Interviewer: The target is a bacterial WXG100 family type VII secretion protein: MAIIGAVELLVTPDVLNQKAVEVEKNISNMRQRFDTMKTLVEKSKGYWIGEAGDMHRQNYSEQQDNIDQVLNRLSEHPIDLRSIAQTYSATELKVENIIQSLPGDVL

The starting design is an 82-residue minibinder: MEEMFEKIDEFLENADSMSPKEIADEADKLYKEGKKVAKEALKKMIEDPEGASLQDKMNLLHLVLLVMGLKMIKKIFEGANQ

Computed backbone of the complex, before any changes:
Amino acid sequence: MAIIGAVELLVTPDVLNQKAVEVEKNISNMRQRFDTMKTLVEKSKGYWIGEAGDMHRQNYSEQQDNIDQVLNRLSEHPIDLRSIAQTYSATELKVENIIQSLPGDVL
Amino acid sequence: MEEMFEKIDEFLENADSMSPKEIADEADKLYKEGKKVAKEALKKMIEDPEGASLQDKMNLLHLVLLVMGLKMIKKIFEGANQ
Repeated sequence: MAIIGAVELLVTPDVLNQKAVEVEKNISNMRQRFDTMKTLVEKSKGYWIGEAGDMHRQNYSEQQDNIDQVLNRLSEHPIDLRSIAQTYSATELKVENIIQSLPGDVL
Repeated sequence: MEEMFEKIDEFLENADSMSPKEIADEADKLYKEGKKVAKEALKKMIEDPEGASLQDKMNLLHLVLLVMGLKMIKKIFEGANQ
């Protein structure tokens, strides 16, 4: 449960900006690592040719698209982690517990 | 958590010099370890929700996404071994 009324009255624009900057820095780190992982997956084309290999790489590409949607959503609304849980239900992630444990002053 | 990210970064930095079998084996090892670390971090957040900082929550999300990717990398490079 998020208690927004009284908590929102205590939260300043500077605190919200600091949290947004922190989230964006984390997103940048995430993108760098996922770009490296994507390159590694693409490298597998040299080792595994055929429909089975193409299917697994396509599955990774679809997962990457889901991750990109999460990161884009966070970039647009840095403290809107509830939408992350909705996206990750389709990818079998249990992010909802993370969202429920966020402090109310950032939701 | 920092140690887990360091291990993953080391793997990603070294992957160009690794065989498909080595990549699959290391990805599997990191997947299993990362899953364990993520479960422990989640357990702590459930037990003390107000004790987790924003950075702690972002780290957990980051690790969960990495664990997902490692599982798929393991599968891809296991298939390449055939």

How does it sit?

Designer: These structures are modelled, so every effect on binding is a prediction, not a measurement. The binder's third helix lies along a largely hydrophobic target face that includes Met30, Phe34, Met37 and Leu40. From its first helix, Asp9 and Asp16 form salt bridges with target Arg33 and Lys43.

Interviewer: Binder Ile46 has no steady partner, Leu61 touches target Val95, and Met72 meets target Asn59, Tyr60 and Gln63. What is expected of p.Ile46Val + p.Leu61Ala + p.Met72Phe?

Designer: Probably diminished binding, so the start remains the working design. The binder shifts, and Phe72 keeps methionine's partners while Val46 and Ala61 find new ones. These contacts don't identify a culprit.

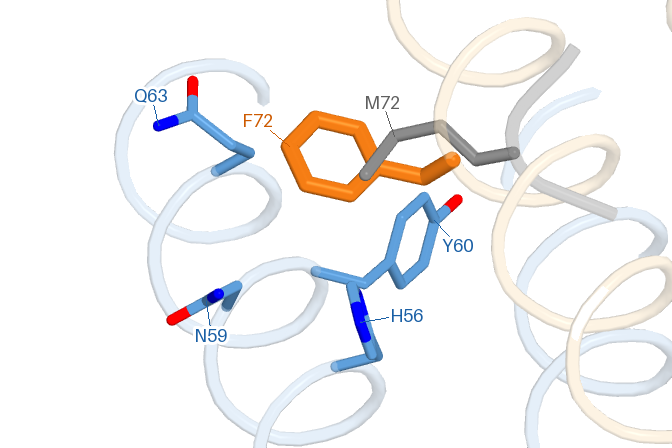
Binder p.Met72Phe beside target Asn59, Tyr60 and Gln63, with the old side chain gray, the new orange and target residues blue. Throughout, dashed lines are the polar contacts of just the one model drawn; the description keeps to bonds found in a majority of the models.

Interviewer: Late in the third helix, Phe77 rests against target Leu40, Ser44 and Tyr47. Does p.Phe77Trp strengthen binding?

Designer: Yes, predicted binding strengthens, and the mutation is kept. Tryptophan retains those partners, reaches target Lys43 and hydrogen-bonds to Leu40's backbone. Its larger ring and NH donor probably both help.

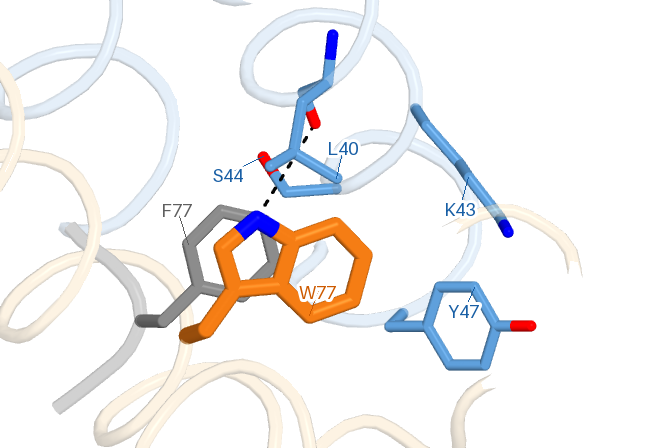
Binder p.Phe77Trp beside target Leu40, Lys43, Ser44 and Tyr47.

Interviewer: Ile23 touches target Leu40, Lys39 grazes target Leu107, and Leu65 meets target Phe34 and Ile67. Does p.Ile23Met + p.Lys39Arg + p.Leu65Pro improve complementarity?

Designer: No, modelled binding worsens. Despite new contacts, the binder moves and its Ile73 and Trp77 lose packing against target Leu40. Proline may distort the third helix here.

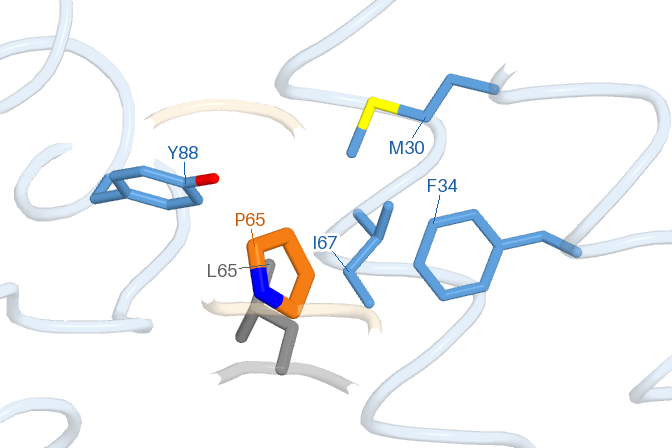
Binder p.Leu65Pro beside target Met30, Phe34 and Ile67.

Interviewer: Gln55 hydrogen-bonds to target Asn26, Trp77 to target Leu40, and Ala80 touches target Tyr47. Does p.Gln55Glu + p.Trp77Phe + p.Ala80Pro enhance binding?

Designer: No, it reduces predicted binding. Both hydrogen bonds disappear, probably outweighing Pro80's added contact with target Trp48.

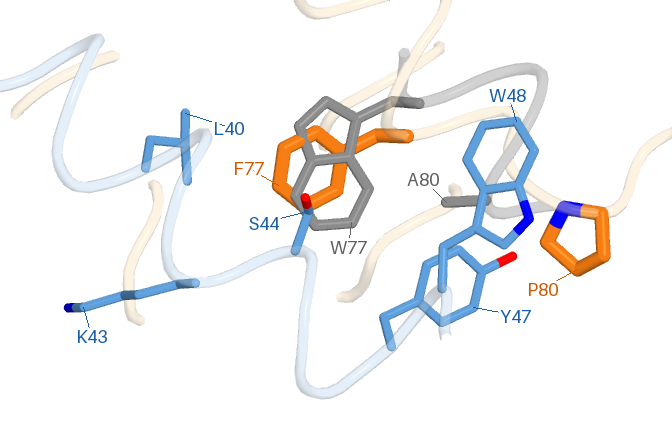
Binder p.Trp77Phe + p.Ala80Pro beside target Leu40, Tyr47 and Trp48.

Interviewer: Ala15 touches target Leu40, and Ile76 lies against target Val41, His56 and Arg57. What should p.Ala15Asn + p.Ile76Lys do?

Designer: Binding is expected to fall sharply. Lys76 gains a backbone hydrogen bond with target Trp48, but both mutations put polar groups against hydrophobic side chains, where shedding water is probably costly.

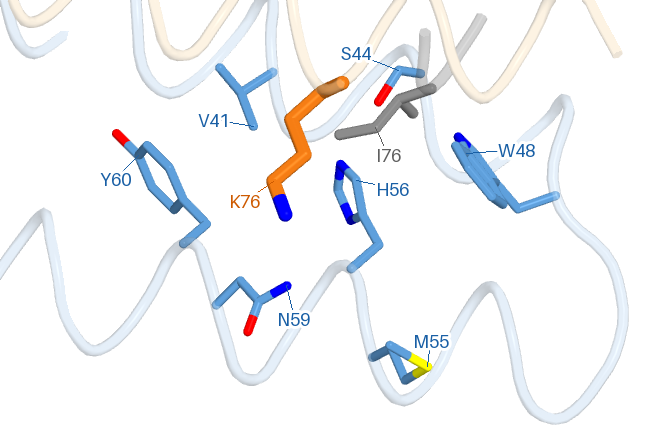
Binder p.Ile76Lys beside target Val41, Trp48, His56 and Tyr60.

Interviewer: Midway along the third helix, His62 touches target Met30 and hydrogen-bonds to Arg33, while Gly69 skims target Met37 and Tyr60. Does p.His62Ser + p.Gly69Pro strengthen binding?

Designer: Yes, computed binding strengthens, and both join the working design. Ser62 hydrogen-bonds to target Asn26, and Pro69 nestles against target Phe34, Tyr60 and Ile67. Its ring may fill space glycine leaves empty, though either mutation could be responsible.

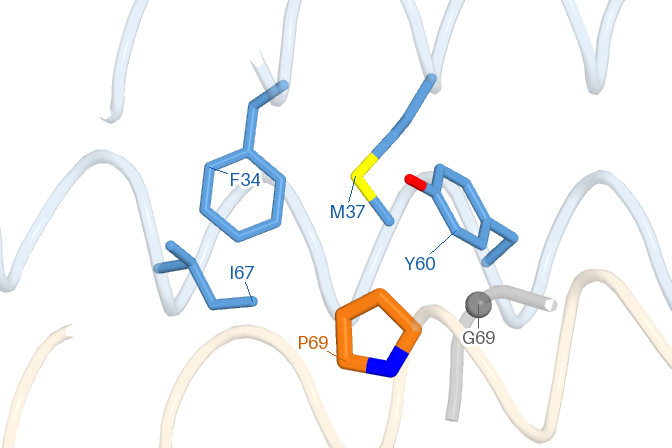
Binder p.Gly69Pro beside target Phe34, Tyr60 and Ile67.

Interviewer: Asp16 pairs with target Lys43, and Leu66 contacts target Met30, Phe34 and Met37. Does p.Asp16Gly + p.Leu66Arg improve the fit?

Designer: No, predicted binding worsens greatly. The binder shifts, the salt bridge goes, and Arg66 trades hydrophobic packing for a place near target Arg33, where like charges probably repel.

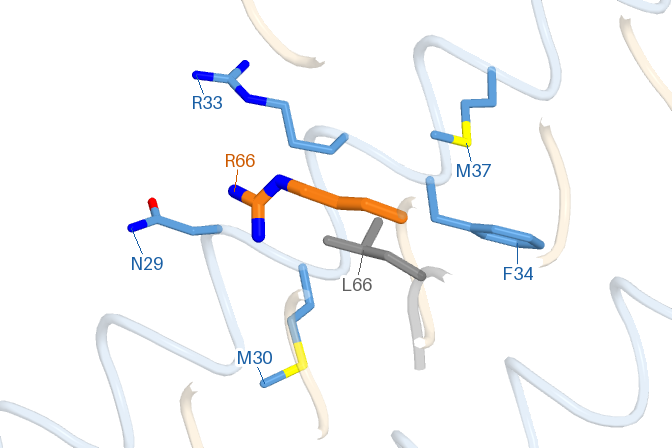
Binder p.Leu66Arg beside target Met30, Arg33, Phe34 and Met37.

Interviewer: Pro20 touches target Tyr47, Met45 has no regular partner, and Met68 brushes target Gln63. Does p.Pro20Lys + p.Met45Phe + p.Met68Lys enhance binding?

Designer: Yes, it enhances modelled binding, and all three carry forward. The binder resettles with Lys20 against target Tyr47, Lys68 against target Gln63, and second-helix Phe45 reaching target Leu81. Broader packing may explain it, but no single mutation can be credited.

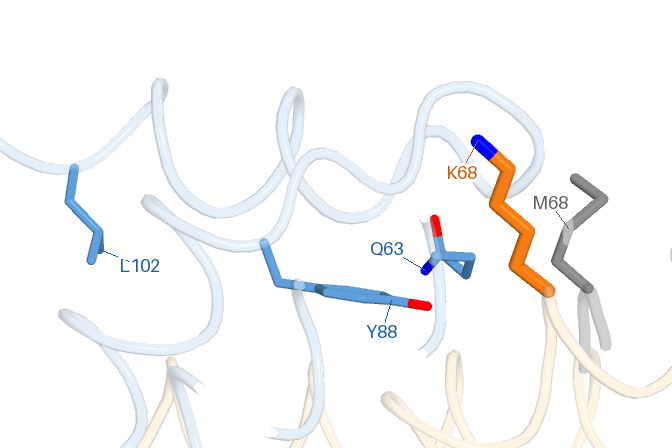
Binder p.Met68Lys beside target Gln63 and Tyr88.

Interviewer: Lys75 grazes target Trp48, and Ile76 still meets target Val41, His56 and Arg57. What is expected of p.Lys75Leu + p.Ile76Glu?

Designer: Probably diminished binding, although Glu76 forms a salt bridge with target Arg57 and hydrogen bonds with Ser44 and His56. As with lysine there, the new bonds may not repay burying a charge.

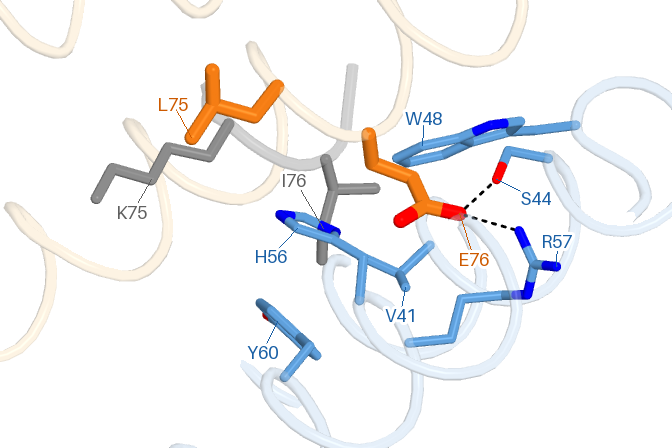
Binder p.Lys75Leu + p.Ile76Glu beside target Val41, Ser44, His56 and Arg57.

Interviewer: Leu61 sits against target Met30 and Ile84. Does p.Leu61Ile strengthen binding?

Designer: No, predicted binding stays about the same, so leucine remains. Ile61 only brushes target Leu74, but binder Leu65 and Leu66 pick up target Met30, perhaps compensating.

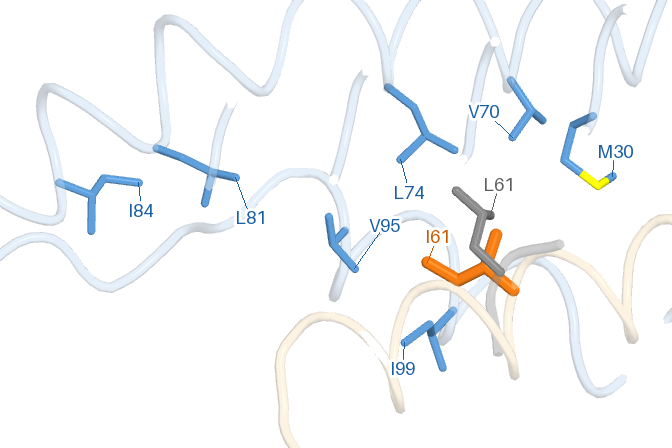
Binder p.Leu61Ile beside target Met30, Leu74 and Ile84.

Interviewer: In the first helix, Phe11 touches target Leu40. Does p.Phe11Val improve complementarity?

Designer: No, computed binding is essentially unchanged. The binder shifts and Val11 has no lasting contact, suggesting the ring is dispensable.

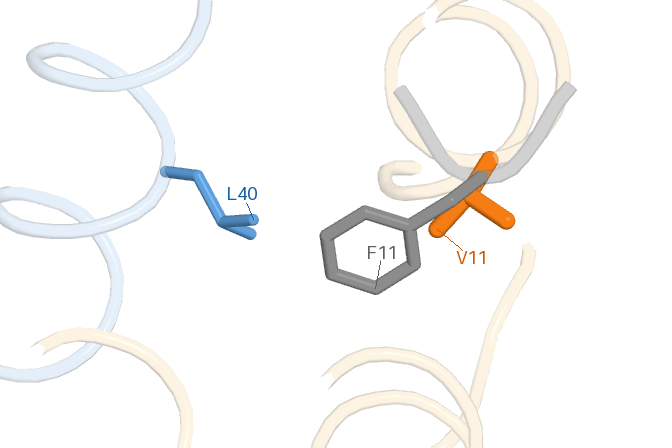
Binder p.Phe11Val beside target Leu40.

Interviewer: Binder Ser17 and Tyr31 lack steady partners, while Ser62 now touches target Met30 and hydrogen-bonds to Arg33. Does the p.Ser17Lys + p.Tyr31Trp + p.Ser62Leu variant enhance binding?

Designer: No, expected binding is about level. Lys17 and Trp31 remain unengaged. Leu62 lies against target Asn26 and Met30 in a shifted complex, so packing may offset the lost hydrogen bond.

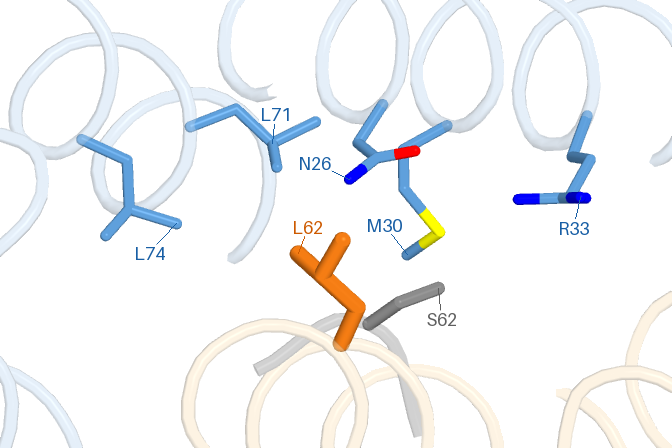
Binder p.Ser62Leu beside target Asn26, Met30 and Arg33.

Interviewer: Phe5 leans on target Arg33, and Lys75 scarcely reaches target Trp48. What should follow from p.Phe5Leu + p.Lys75Thr?

Designer: Probably unchanged binding. Both replacements make only glancing contact, which suggests neither position bears much load.

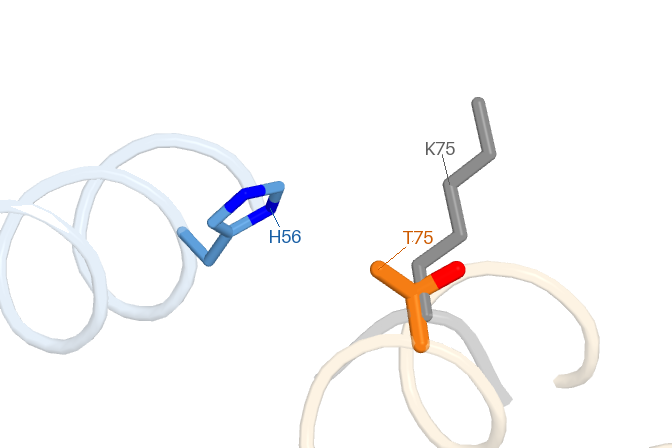
Binder p.Lys75Thr beside target His56.

Interviewer: Trp77 spans target Leu40, Lys43, Ser44 and Tyr47. Does p.Trp77Ala strengthen binding?

Designer: No, predicted binding gets far weaker. Alanine merely grazes target Tyr47. This lone mutation points to the ring's packing and hydrogen bond as an anchor.

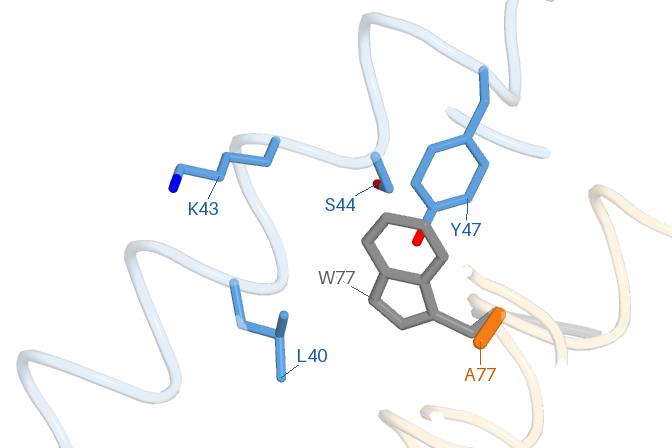
Binder p.Trp77Ala beside target Leu40, Lys43, Ser44 and Tyr47.

Interviewer: Asp16 pairs with target Lys43, and Pro69 meets target Phe34, Tyr60 and Ile67. Does p.Asp16Gln + p.Pro69Phe improve the fit?

Designer: No, modelled binding worsens. Phe69 adds target Gln63 and Gln64, while Gln16 exchanges the salt bridge for a backbone hydrogen bond. The ring's bulk, the lost charge or both could be responsible.

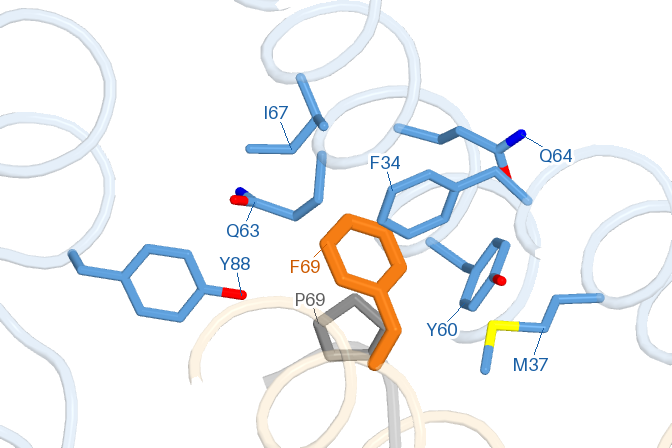
Binder p.Pro69Phe beside target Phe34, Tyr60, Gln63, Gln64 and Ile67.

Interviewer: Starting from those same proline contacts, does p.Pro69Leu enhance binding?

Designer: No, predicted binding is roughly unaltered, so proline stays. The binder shifts, and leucine keeps those partners and adds target Met37. A moderately sized nonpolar side chain seems sufficient.

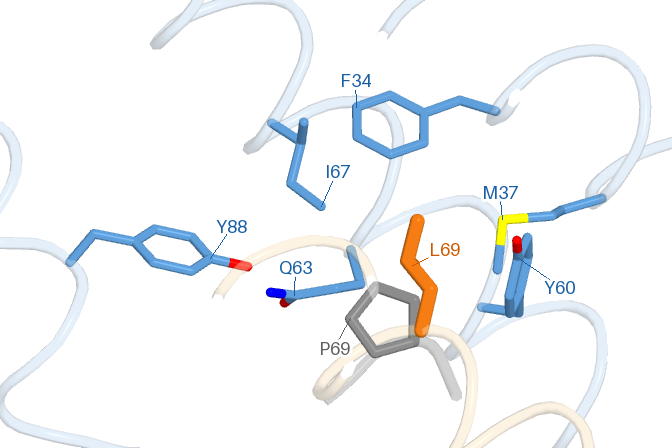
Binder p.Pro69Leu beside target Phe34, Met37, Tyr60 and Ile67.

Interviewer: Which design comes out best overall?

Designer: The one carrying p.Pro20Lys + p.Met45Phe + p.His62Ser + p.Met68Lys + p.Gly69Pro + p.Phe77Trp. It is predicted to bind far better than the start, with a confidently modelled interface.

Its sequence is: MEEMFEKIDEFLENADSMSKKEIADEADKLYKEGKKVAKEALKKFIEDPEGASLQDKMNLLSLVLLVKPLKMIKKIWEGANQ

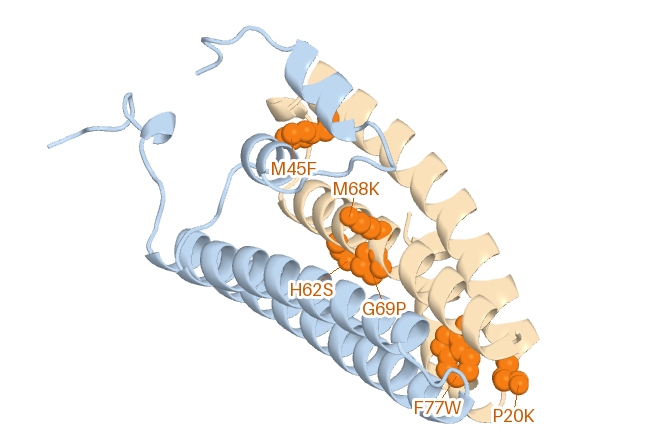
The final complex, with the target pale blue, the binder pale orange and side chains that differ from the start as orange spheres.

Interviewer: What does this target want from a binder?

Designer: The predictions favor a mostly hydrophobic third helix anchored by tryptophan at binder position 77, which does better than phenylalanine and far better than alanine. They favor proline or leucine at 69, facing target Phe34, Tyr60 and Ile67.

Less certainly, because the mutations come in groups, they favor binder Leu65, Leu66 and Ile76 on the hydrophobic face, Asp16 opposite target Lys43, and Gln55 opposite target Asn26. Binder Lys20, Phe45 and Lys68 help as a set, while positions 5, 11, 61, 62 and 75 tolerate some change.

They argue against charges at 66 or 76, proline at 65, a small residue at 77 and possibly a bulky ring at 69. Extra contacts alone do not ensure better predicted binding, especially when a charge replaces hydrophobic packing.